Interviewer: The target is the bacterial small ribosomal subunit protein bS6: MRKYETVLIVNPEISEEERQPLFDKLKGLVSADGGMLVKFDEWGHKRLAYEIKKHIRGYYLLMVFCGDGALVKEVERNLRLDDRVLKYMTVLVDEAVDPEAIKAEIEAAKEQESKRETAEQATSEGEEKGDAEPVETSEATVSETEQIENTAETSEQEGPK

The starting design is a 63-residue minibinder: NEEEEEILKEIYRKLLMLFLELMDYLEENGNEREVKEAWKEFRRIMRRVRRAIREAEEEDDDD

Folding the sequences together gives this model.
Amino acid sequence: MRKYETVLIVNPEISEEERQPLFDKLKGLVSADGGMLVKFDEWGHKRLAYEIKKHIRGYYLLMVFCGDGALVKEVERNLRLDDRVLKYMTVLVDEAVDPEAIKAEIEAAKEQESKRETAEQATSEGEEKGDAEPVETSEATVSETEQIENTAETSEQEGPK
Amino acid sequence: NEEEEEILKEIYRKLLMLFLELMDYLEENGNEREVKEAWKEFRRIMRRVRRAIREAEEEDDDD
Repeated sequence: MRKYETVLIVNPEISEEERQPLFDKLKGLVSADGGMLVKFDEWGHKRLAYEIKKHIRGYYLLMVFCGDGALVKEVERNLRLDDRVLKYMTVLVDEAVDPEAIKAEIEAAKEQESKRETAEQATSEGEEKGDAEPVETSEATVSETEQIENTAETSEQEGPK
Repeated sequence: NEEEEEILKEIYRKLLMLFLELMDYLEENGNEREVKEAWKEFRRIMRRVRRAIREAEEEDDDD
């Protein structure tokens, strides 16, 4: 089982209501194909360093999940066909993960989210920002990044725009 | 240490954003060779950053 990180930029002009169906679809793709969703972190609206599809701003999302290459292909196929998505990129982070370690990571992420929700209630007047997401990595990604690079080279970067 | 870990994690996030935007630029203005080369360098950099993050996490136990 491999661990991947998919970063995507969503069209900043669509509403939260329009973003939610896309996010629900992505989460469903991971679980439907036997994957494990580790993290689904909305980084929010950001100013882009370069204009993408005539937008100088974008809505960033980080999705961390485990599965095989077929899952990645299906996720990226759906992103490529979705007009709400301006750009996406998948990086292989870990070639071989232990399912028990992933379950522990998911539980830790749920615990952090629960603490944030409590902090949000306590600091609803404060300047709460959602950057309580630590990135967890391992050194095993070296052998699998070629697979992601090959996928990126085969025309997915040229295609569905 | 914890401060170093947080700095490196923020750098990692920023690298992901910048590289995604760089790839879009190269696709519109570069060729397939430039895209391929950028991917190779990005993978190398991110492996080093991930290793540094792991090492920073481990140091808080003893040192």

Where do they meet?

Designer: The binder's first helix lies across a sheet bearing target Val7, Ile9, Trp43, Tyr60 and Met89, reaching the target loop from Leu48 to Ile52. Its second helix touches target Met89, Val91 and Val93. Every structure and effect on binding here comes from a computational model, with nothing measured.

Interviewer: Each mutant carries binder substitutions and is compared with the parent, the best design so far. What about Lys40Arg, Phe42Leu and Arg51Ile?

Designer: Predicted binding is reduced. Phe42 rests against target Met89, whereas the smaller leucine makes no lasting contact, and the binder sits differently. Positions 40 and 51 stay off the target, so the missing ring is a plausible cause.

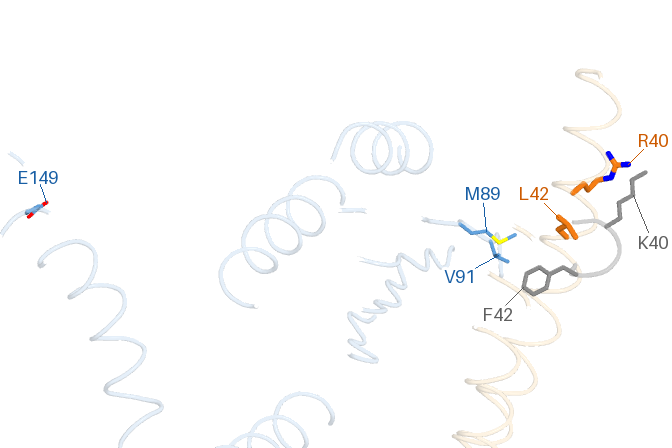
Phe42Leu and Lys40Arg with target Met89 and Val91; old side chains are gray, new ones orange and target residues blue. Each close-up shows one of several predicted models, with close polar atoms joined by dashes; the description keeps to bonds found in a majority of the models.

Interviewer: And Tyr12Arg, Leu16Gln and Glu21Gln?

Designer: This mutant scores below the parent. Arg12 replaces a hydrogen bond to target Glu5 with a salt bridge. Gln16 bonds to the target backbone but loses leucine's contact with target Trp43, while Gln21 trades packing on target Leu48 for Tyr50. The binder shifts, and its Met17 and Leu20 lose contacts with target Tyr60. The new polar bonds may not repay the lost packing.

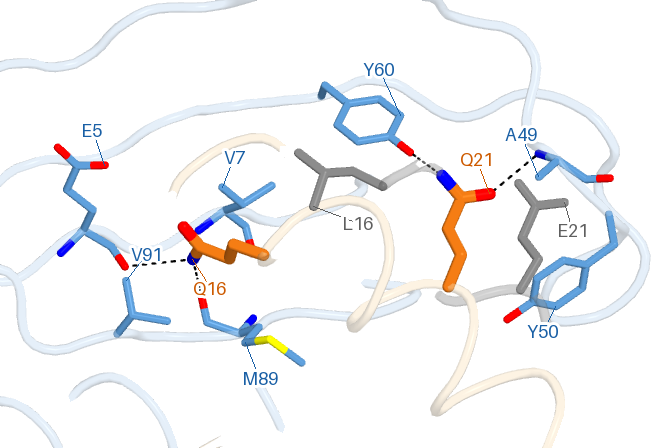
Glu21Gln and Leu16Gln with target Glu5, Val7, Ala49, Tyr50, Tyr60 and Met89.

Interviewer: What happens with Arg13Lys, Lys14Arg and Leu20Val?

Designer: Predicted binding is improved, and this becomes the parent. Val20 keeps leucine's contacts with target Val7, Ile9, Tyr60 and Met89 but gives up Lys87 and Tyr88. Lys13 still lies on target Trp43, though near the like charge of target Lys46, and position 14 stays clear. The smaller valine may let the helix settle better, but its effect isn't isolated.

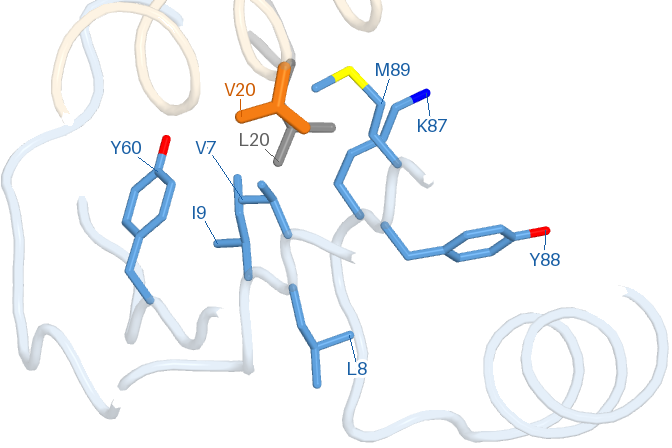
Leu20Val with target Val7, Ile9, Tyr60, Lys87, Tyr88 and Met89.

Interviewer: How about Glu6Arg with Met17Glu?

Designer: That is expected to be a weaker binder. Position 6 is off the interface. Glu17 keeps methionine's packing on target Trp43, Lys46 and Tyr60 and forms a salt bridge with Lys46, but the backbone hydrogen bond to Tyr60 goes. Binder Val20 also leaves that ring, despite new bonds to target Tyr50 elsewhere.

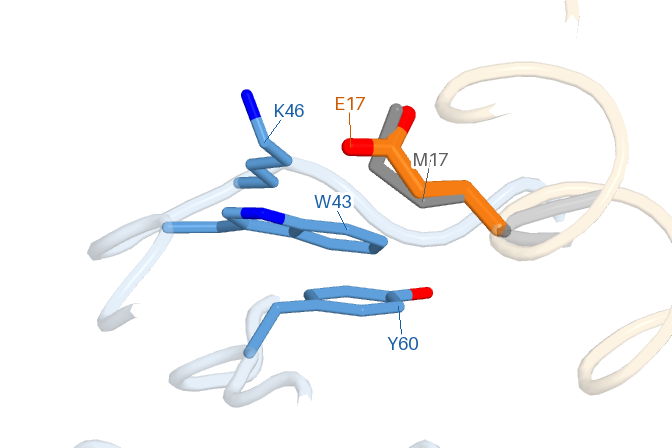
Met17Glu with target Trp43, Lys46 and Tyr60.

Interviewer: And Met17Glu with Glu10Ser and Leu15Lys?

Designer: Predicted binding is again reduced. Positions 10 and 15 have no steady contact. Glu17 pairs with target Lys46, and the same two contacts with target Tyr60 disappear, which suggests they matter.

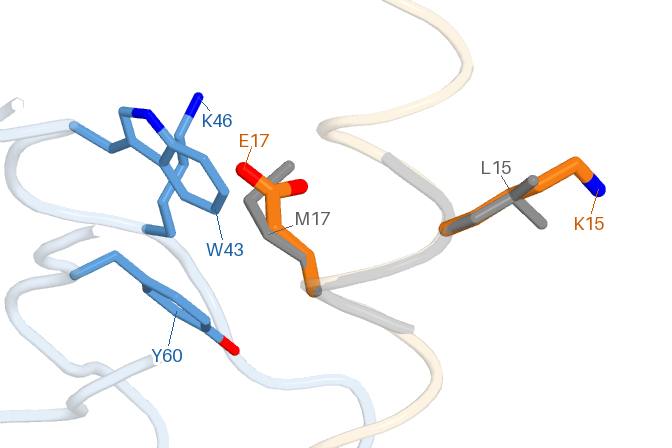
Met17Glu and Leu15Lys with target Trp43, Lys46 and Tyr60.

Interviewer: What of Glu2Arg, Glu21Gln and Met23Leu?

Designer: This scores above the parent, and all three are kept. Met23 only grazes target Met89, whereas Leu23 packs against both it and target Lys87, which binder Val20 now reaches too. Gln21 preserves glutamate's contact with target Leu48 and its hydrogen bonds to target Tyr60 and the Ala49 backbone. Position 2 makes no contact. Fuller hydrophobic packing is a likely contributor.

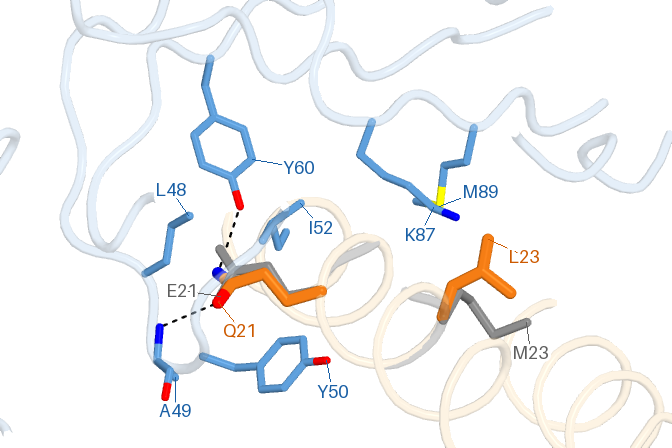
Glu21Gln and Met23Leu, the old binder laid onto the new pose, with target Leu48, Ala49, Tyr60, Lys87 and Met89.

Interviewer: Then Phe19Gln, Leu23Asn and Glu28Asp?

Designer: A much weaker binder is expected. Gln19 and Asn23 still touch target Met89, but polar amides are probably poor cover for a greasy methionine. Position 23 loses target Lys87, position 28 loses its faint touch on target Tyr50, and binder residues 17 and 21 lose their hydrogen bonds to target Tyr60.

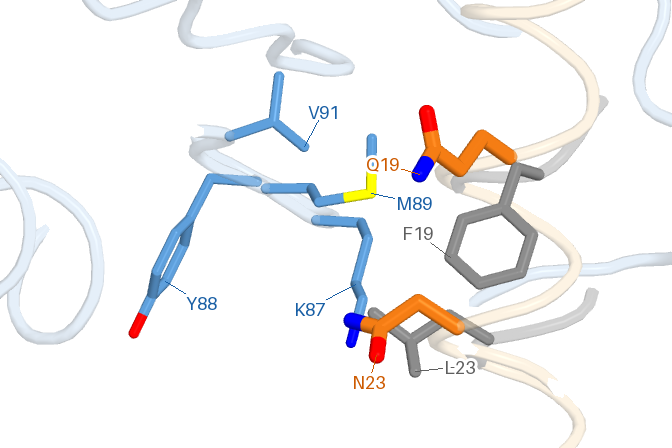
Leu23Asn and Phe19Gln with target Lys87, Tyr88, Met89 and Val91.

Interviewer: What do Glu10Ala, Glu28Lys and Arg43Lys do?

Designer: Predicted binding is essentially unchanged, so the parent stays. Position 28 goes from brushing target Tyr50 to brushing target Lys53, and the other two stay off the target.

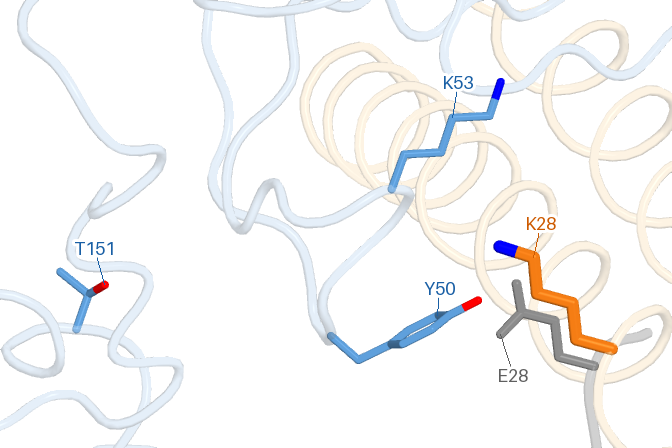
Glu28Lys with target Tyr50 and Lys53.

Interviewer: And Lys13Phe, Met17Pro and Trp39Met?

Designer: The mutant scores far below the parent. It has no reliable placement, so new contacts can't be read. In the parent, Lys13 and Met17 meet target Trp43, and Trp39 covers target Met89 and Val91. Proline could disrupt the helix, and methionine offers less surface than tryptophan.

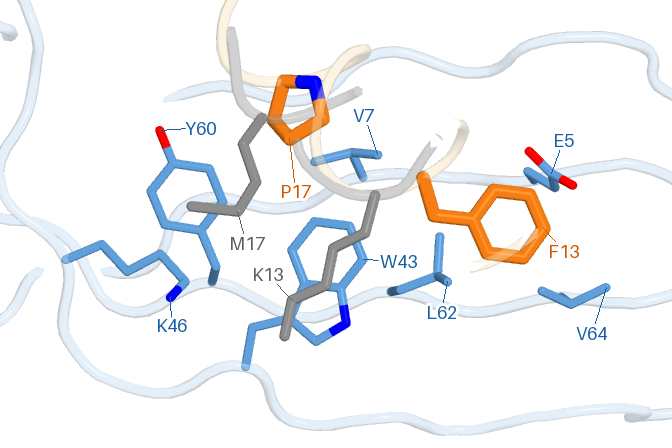
Met17Pro and Lys13Phe with target Trp43, Lys46 and Tyr60.

Interviewer: How do Tyr12Arg, Phe19Gln and Phe42Trp fare?

Designer: Predicted binding is sharply reduced. The binder shifts, and Arg12 bridges to target Glu5 without tyrosine's packing. Gln19 still touches target Met89, but Trp42 does not. Both phenylalanines on that methionine are gone, which probably outweighs the salt bridge.

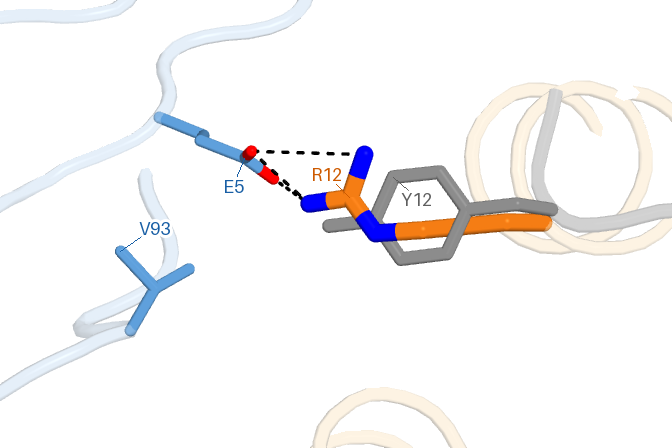
Tyr12Arg, the old binder laid onto the new pose, with target Glu5 and Val93.

Interviewer: What about Lys13Leu, Gln21Lys and Leu23Ile?

Designer: This is expected to be a far weaker binder, and the model can't place it with confidence. Lysine cannot accept hydrogen bonds as Gln21 can at the target loop, and branched isoleucine may fit target Lys87 and Met89 less well. Leu13 also alters a partner of target Trp43, so the cause stays open.

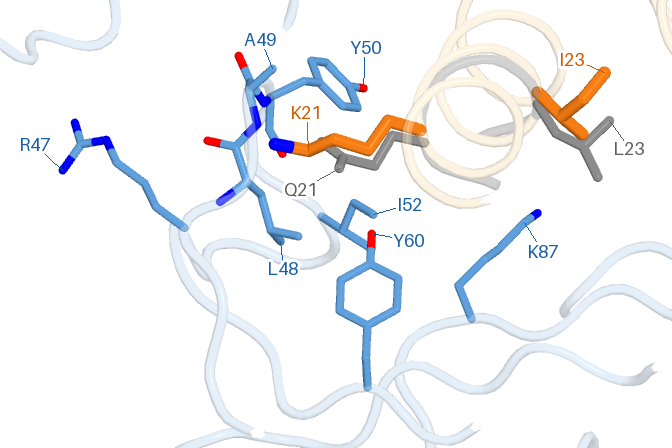
Gln21Lys and Leu23Ile, laid onto the parent's pose, with target Leu48, Ala49, Tyr60 and Lys87.

Interviewer: And Glu6Arg with Leu15Lys?

Designer: Predicted binding is improved, giving a new parent. Neither position has a steady target contact before or after, so contacts don't explain it. The binder does shift, perhaps through its added positive charge or the loss of a leucine. Both substitutions appeared in lower-scoring mutants with Met17Glu, so a combination can hide useful changes.

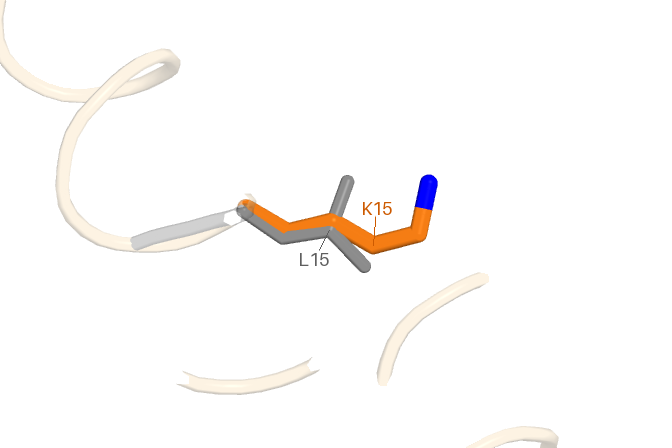
Leu15Lys, the old binder laid onto the new pose, with no target residue close enough to draw.

Interviewer: What comes of Met17Tyr, Glu27Ile and Arg50Met?

Designer: They score well below the parent, with no trustworthy pose. Isoleucine cannot keep Glu27's salt bridge to target Lys87, and tyrosine may crowd target Trp43 and Tyr60. Binder Arg50, which lies against target Val93, changes too, so blame can't be assigned.

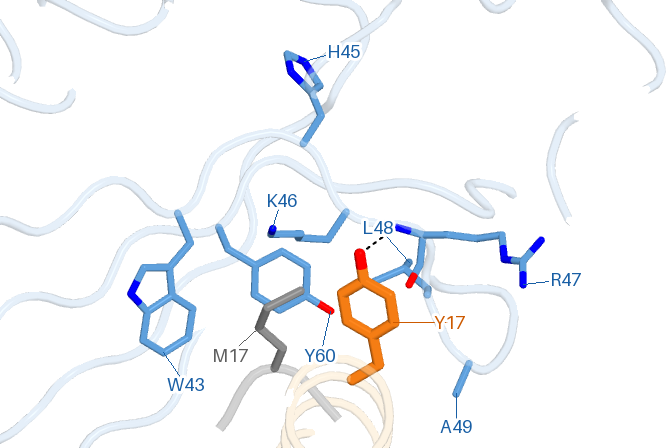
Met17Tyr with target Trp43, Lys46, Leu48 and Tyr60.

Interviewer: And Met17Gln, Leu23Phe and Tyr25Ser?

Designer: Predicted binding is greatly reduced, and the placement is uncertain. Serine lacks the ring that Tyr25 sets against target Tyr50. Phenylalanine may be too bulky beside target Lys87 and Met89, and Gln17 makes a packing position more polar.

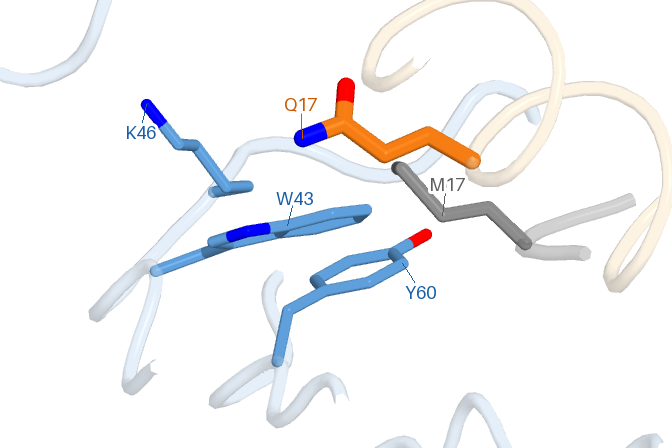
Met17Gln with target Trp43, Lys46 and Tyr60.

Interviewer: How about Glu10Ser with Met46Leu?

Designer: A weaker binder is expected. Position 10 stays clear, while binder Leu46 gains a contact with target Val91 that methionine lacks, and the pose moves. An extra contact is no guarantee, and the contacts don't account for this drop.

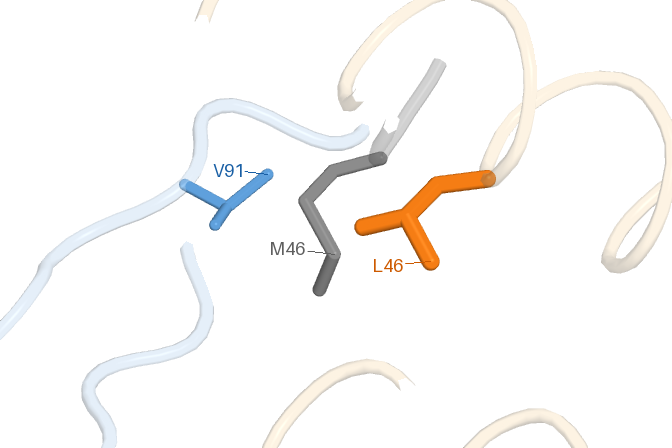
Met46Leu with target Val91.

Interviewer: What of Tyr12Phe, Gln21Glu and Asp24Glu?

Designer: That mutant scores far below the parent. Without the hydroxyl, Phe12 loses the hydrogen bond to target Glu5 and hardly reaches it. Glu21 loses glutamine's bond to the target Tyr50 backbone, while Glu24 keeps aspartate's contacts with target Ile52 and Lys87. The binder shifts, and its Val20 leaves target Val7. The lost hydrogen bonds may be what unseats it.

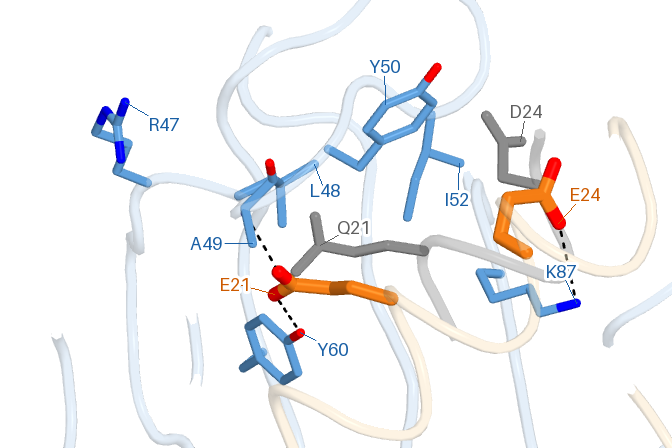
Gln21Glu and Asp24Glu with target Ala49, Tyr50, Ile52, Tyr60 and Lys87.

Interviewer: And Glu10Ser with Met17Glu?

Designer: Predicted binding is about unchanged, and the parent stays. Ser10 makes no contact. In a shifted pose, Glu17 loses target Trp43 and forms no salt bridge, but retains packing on target Lys46 and Tyr60, plus the backbone bond to Tyr60. Glutamate may be tolerable here when the hold on that tyrosine survives.

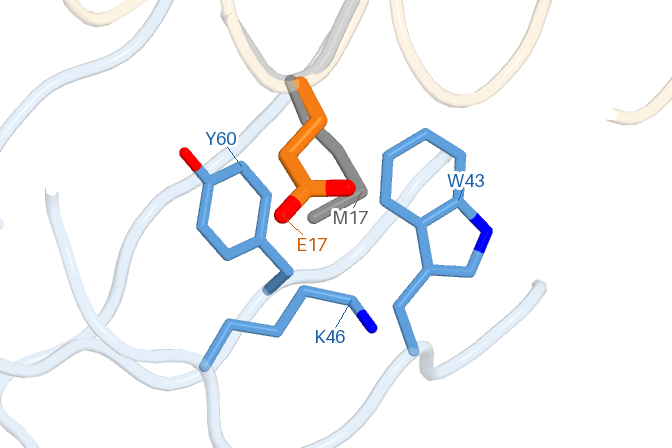
Met17Glu with target Trp43, Lys46 and Tyr60.

Interviewer: What happens with Met17Asp, Leu23Tyr and Asp24Gln?

Designer: This is expected to be a much weaker binder, with no dependable pose. Aspartate may be too short to pack on target Tyr60, and tyrosine too large for Leu23's place. Neutral glutamine also forfeits Asp24's salt bridge to target Lys87.

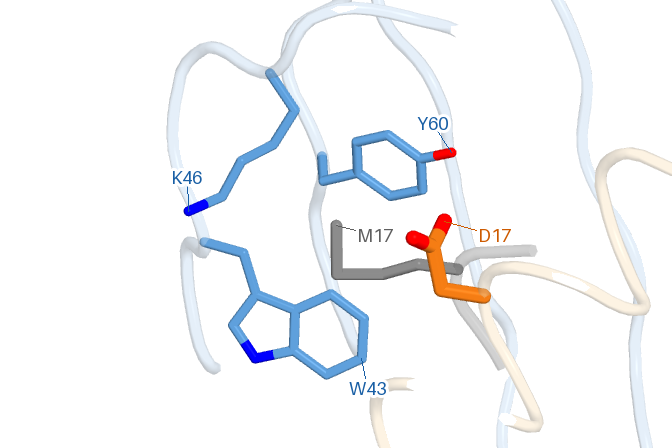
Met17Asp, laid onto the parent's pose, with target Trp43, Lys46 and Tyr60.

Interviewer: And Glu3Met with Ala38Gly?

Designer: They score about level with the parent, which is retained. The pose shifts, but neither position steadily touches the target before or after.

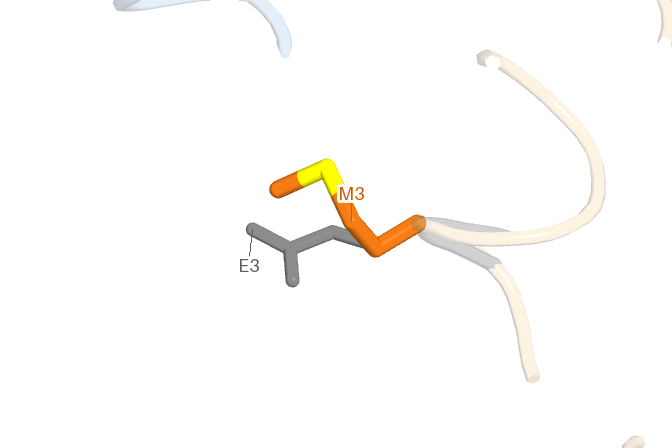
Glu3Met, the old binder laid onto the new pose, with no target residue close enough to draw.

Interviewer: Which design is best overall?

Designer: The one carrying Glu2Arg, Glu6Arg, Arg13Lys, Lys14Arg, Leu15Lys, Leu20Val, Glu21Gln and Met23Leu. It scores far above the start, with a confidently predicted interface, and its sequence is: NREEERILKEIYKRKLMLFVQLLDYLEENGNEREVKEAWKEFRRIMRRVRRAIREAEEEDDDD

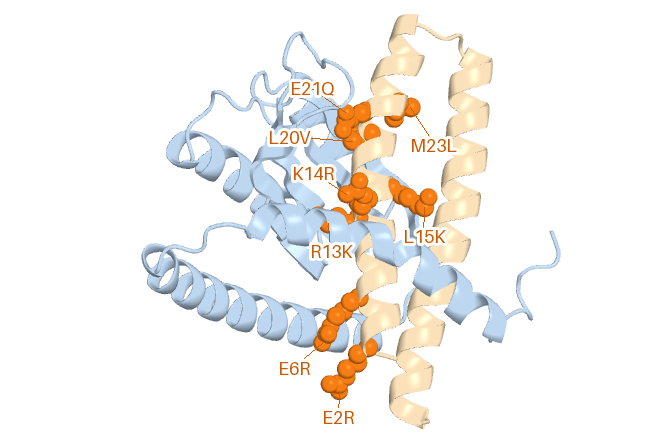
The whole final complex, target pale blue and binder pale orange, with side chains that differ from the start as orange spheres.

Interviewer: So what does this target want from a binder?

Designer: The predictions favor a hydrophobic center: binder Leu16 and a compact Val20 over target Val7, Met17 against target Trp43 and Tyr60, and Phe19, Leu23, Trp39 and Phe42 around target Met89. At the edges, they favor binder Tyr12 bonding to target Glu5, Gln21 bonding to the loop backbone and Tyr60, Tyr25 on target Tyr50, and acids at 24 and 27 facing target Lys87.

Most substitutions come in groups, so individual preferences are inferences. Still, the predictions argue against polar residues around target Met89, large rings at binder position 23, proline in the first helix, and giving up the contacts with target Tyr60 for a new salt bridge.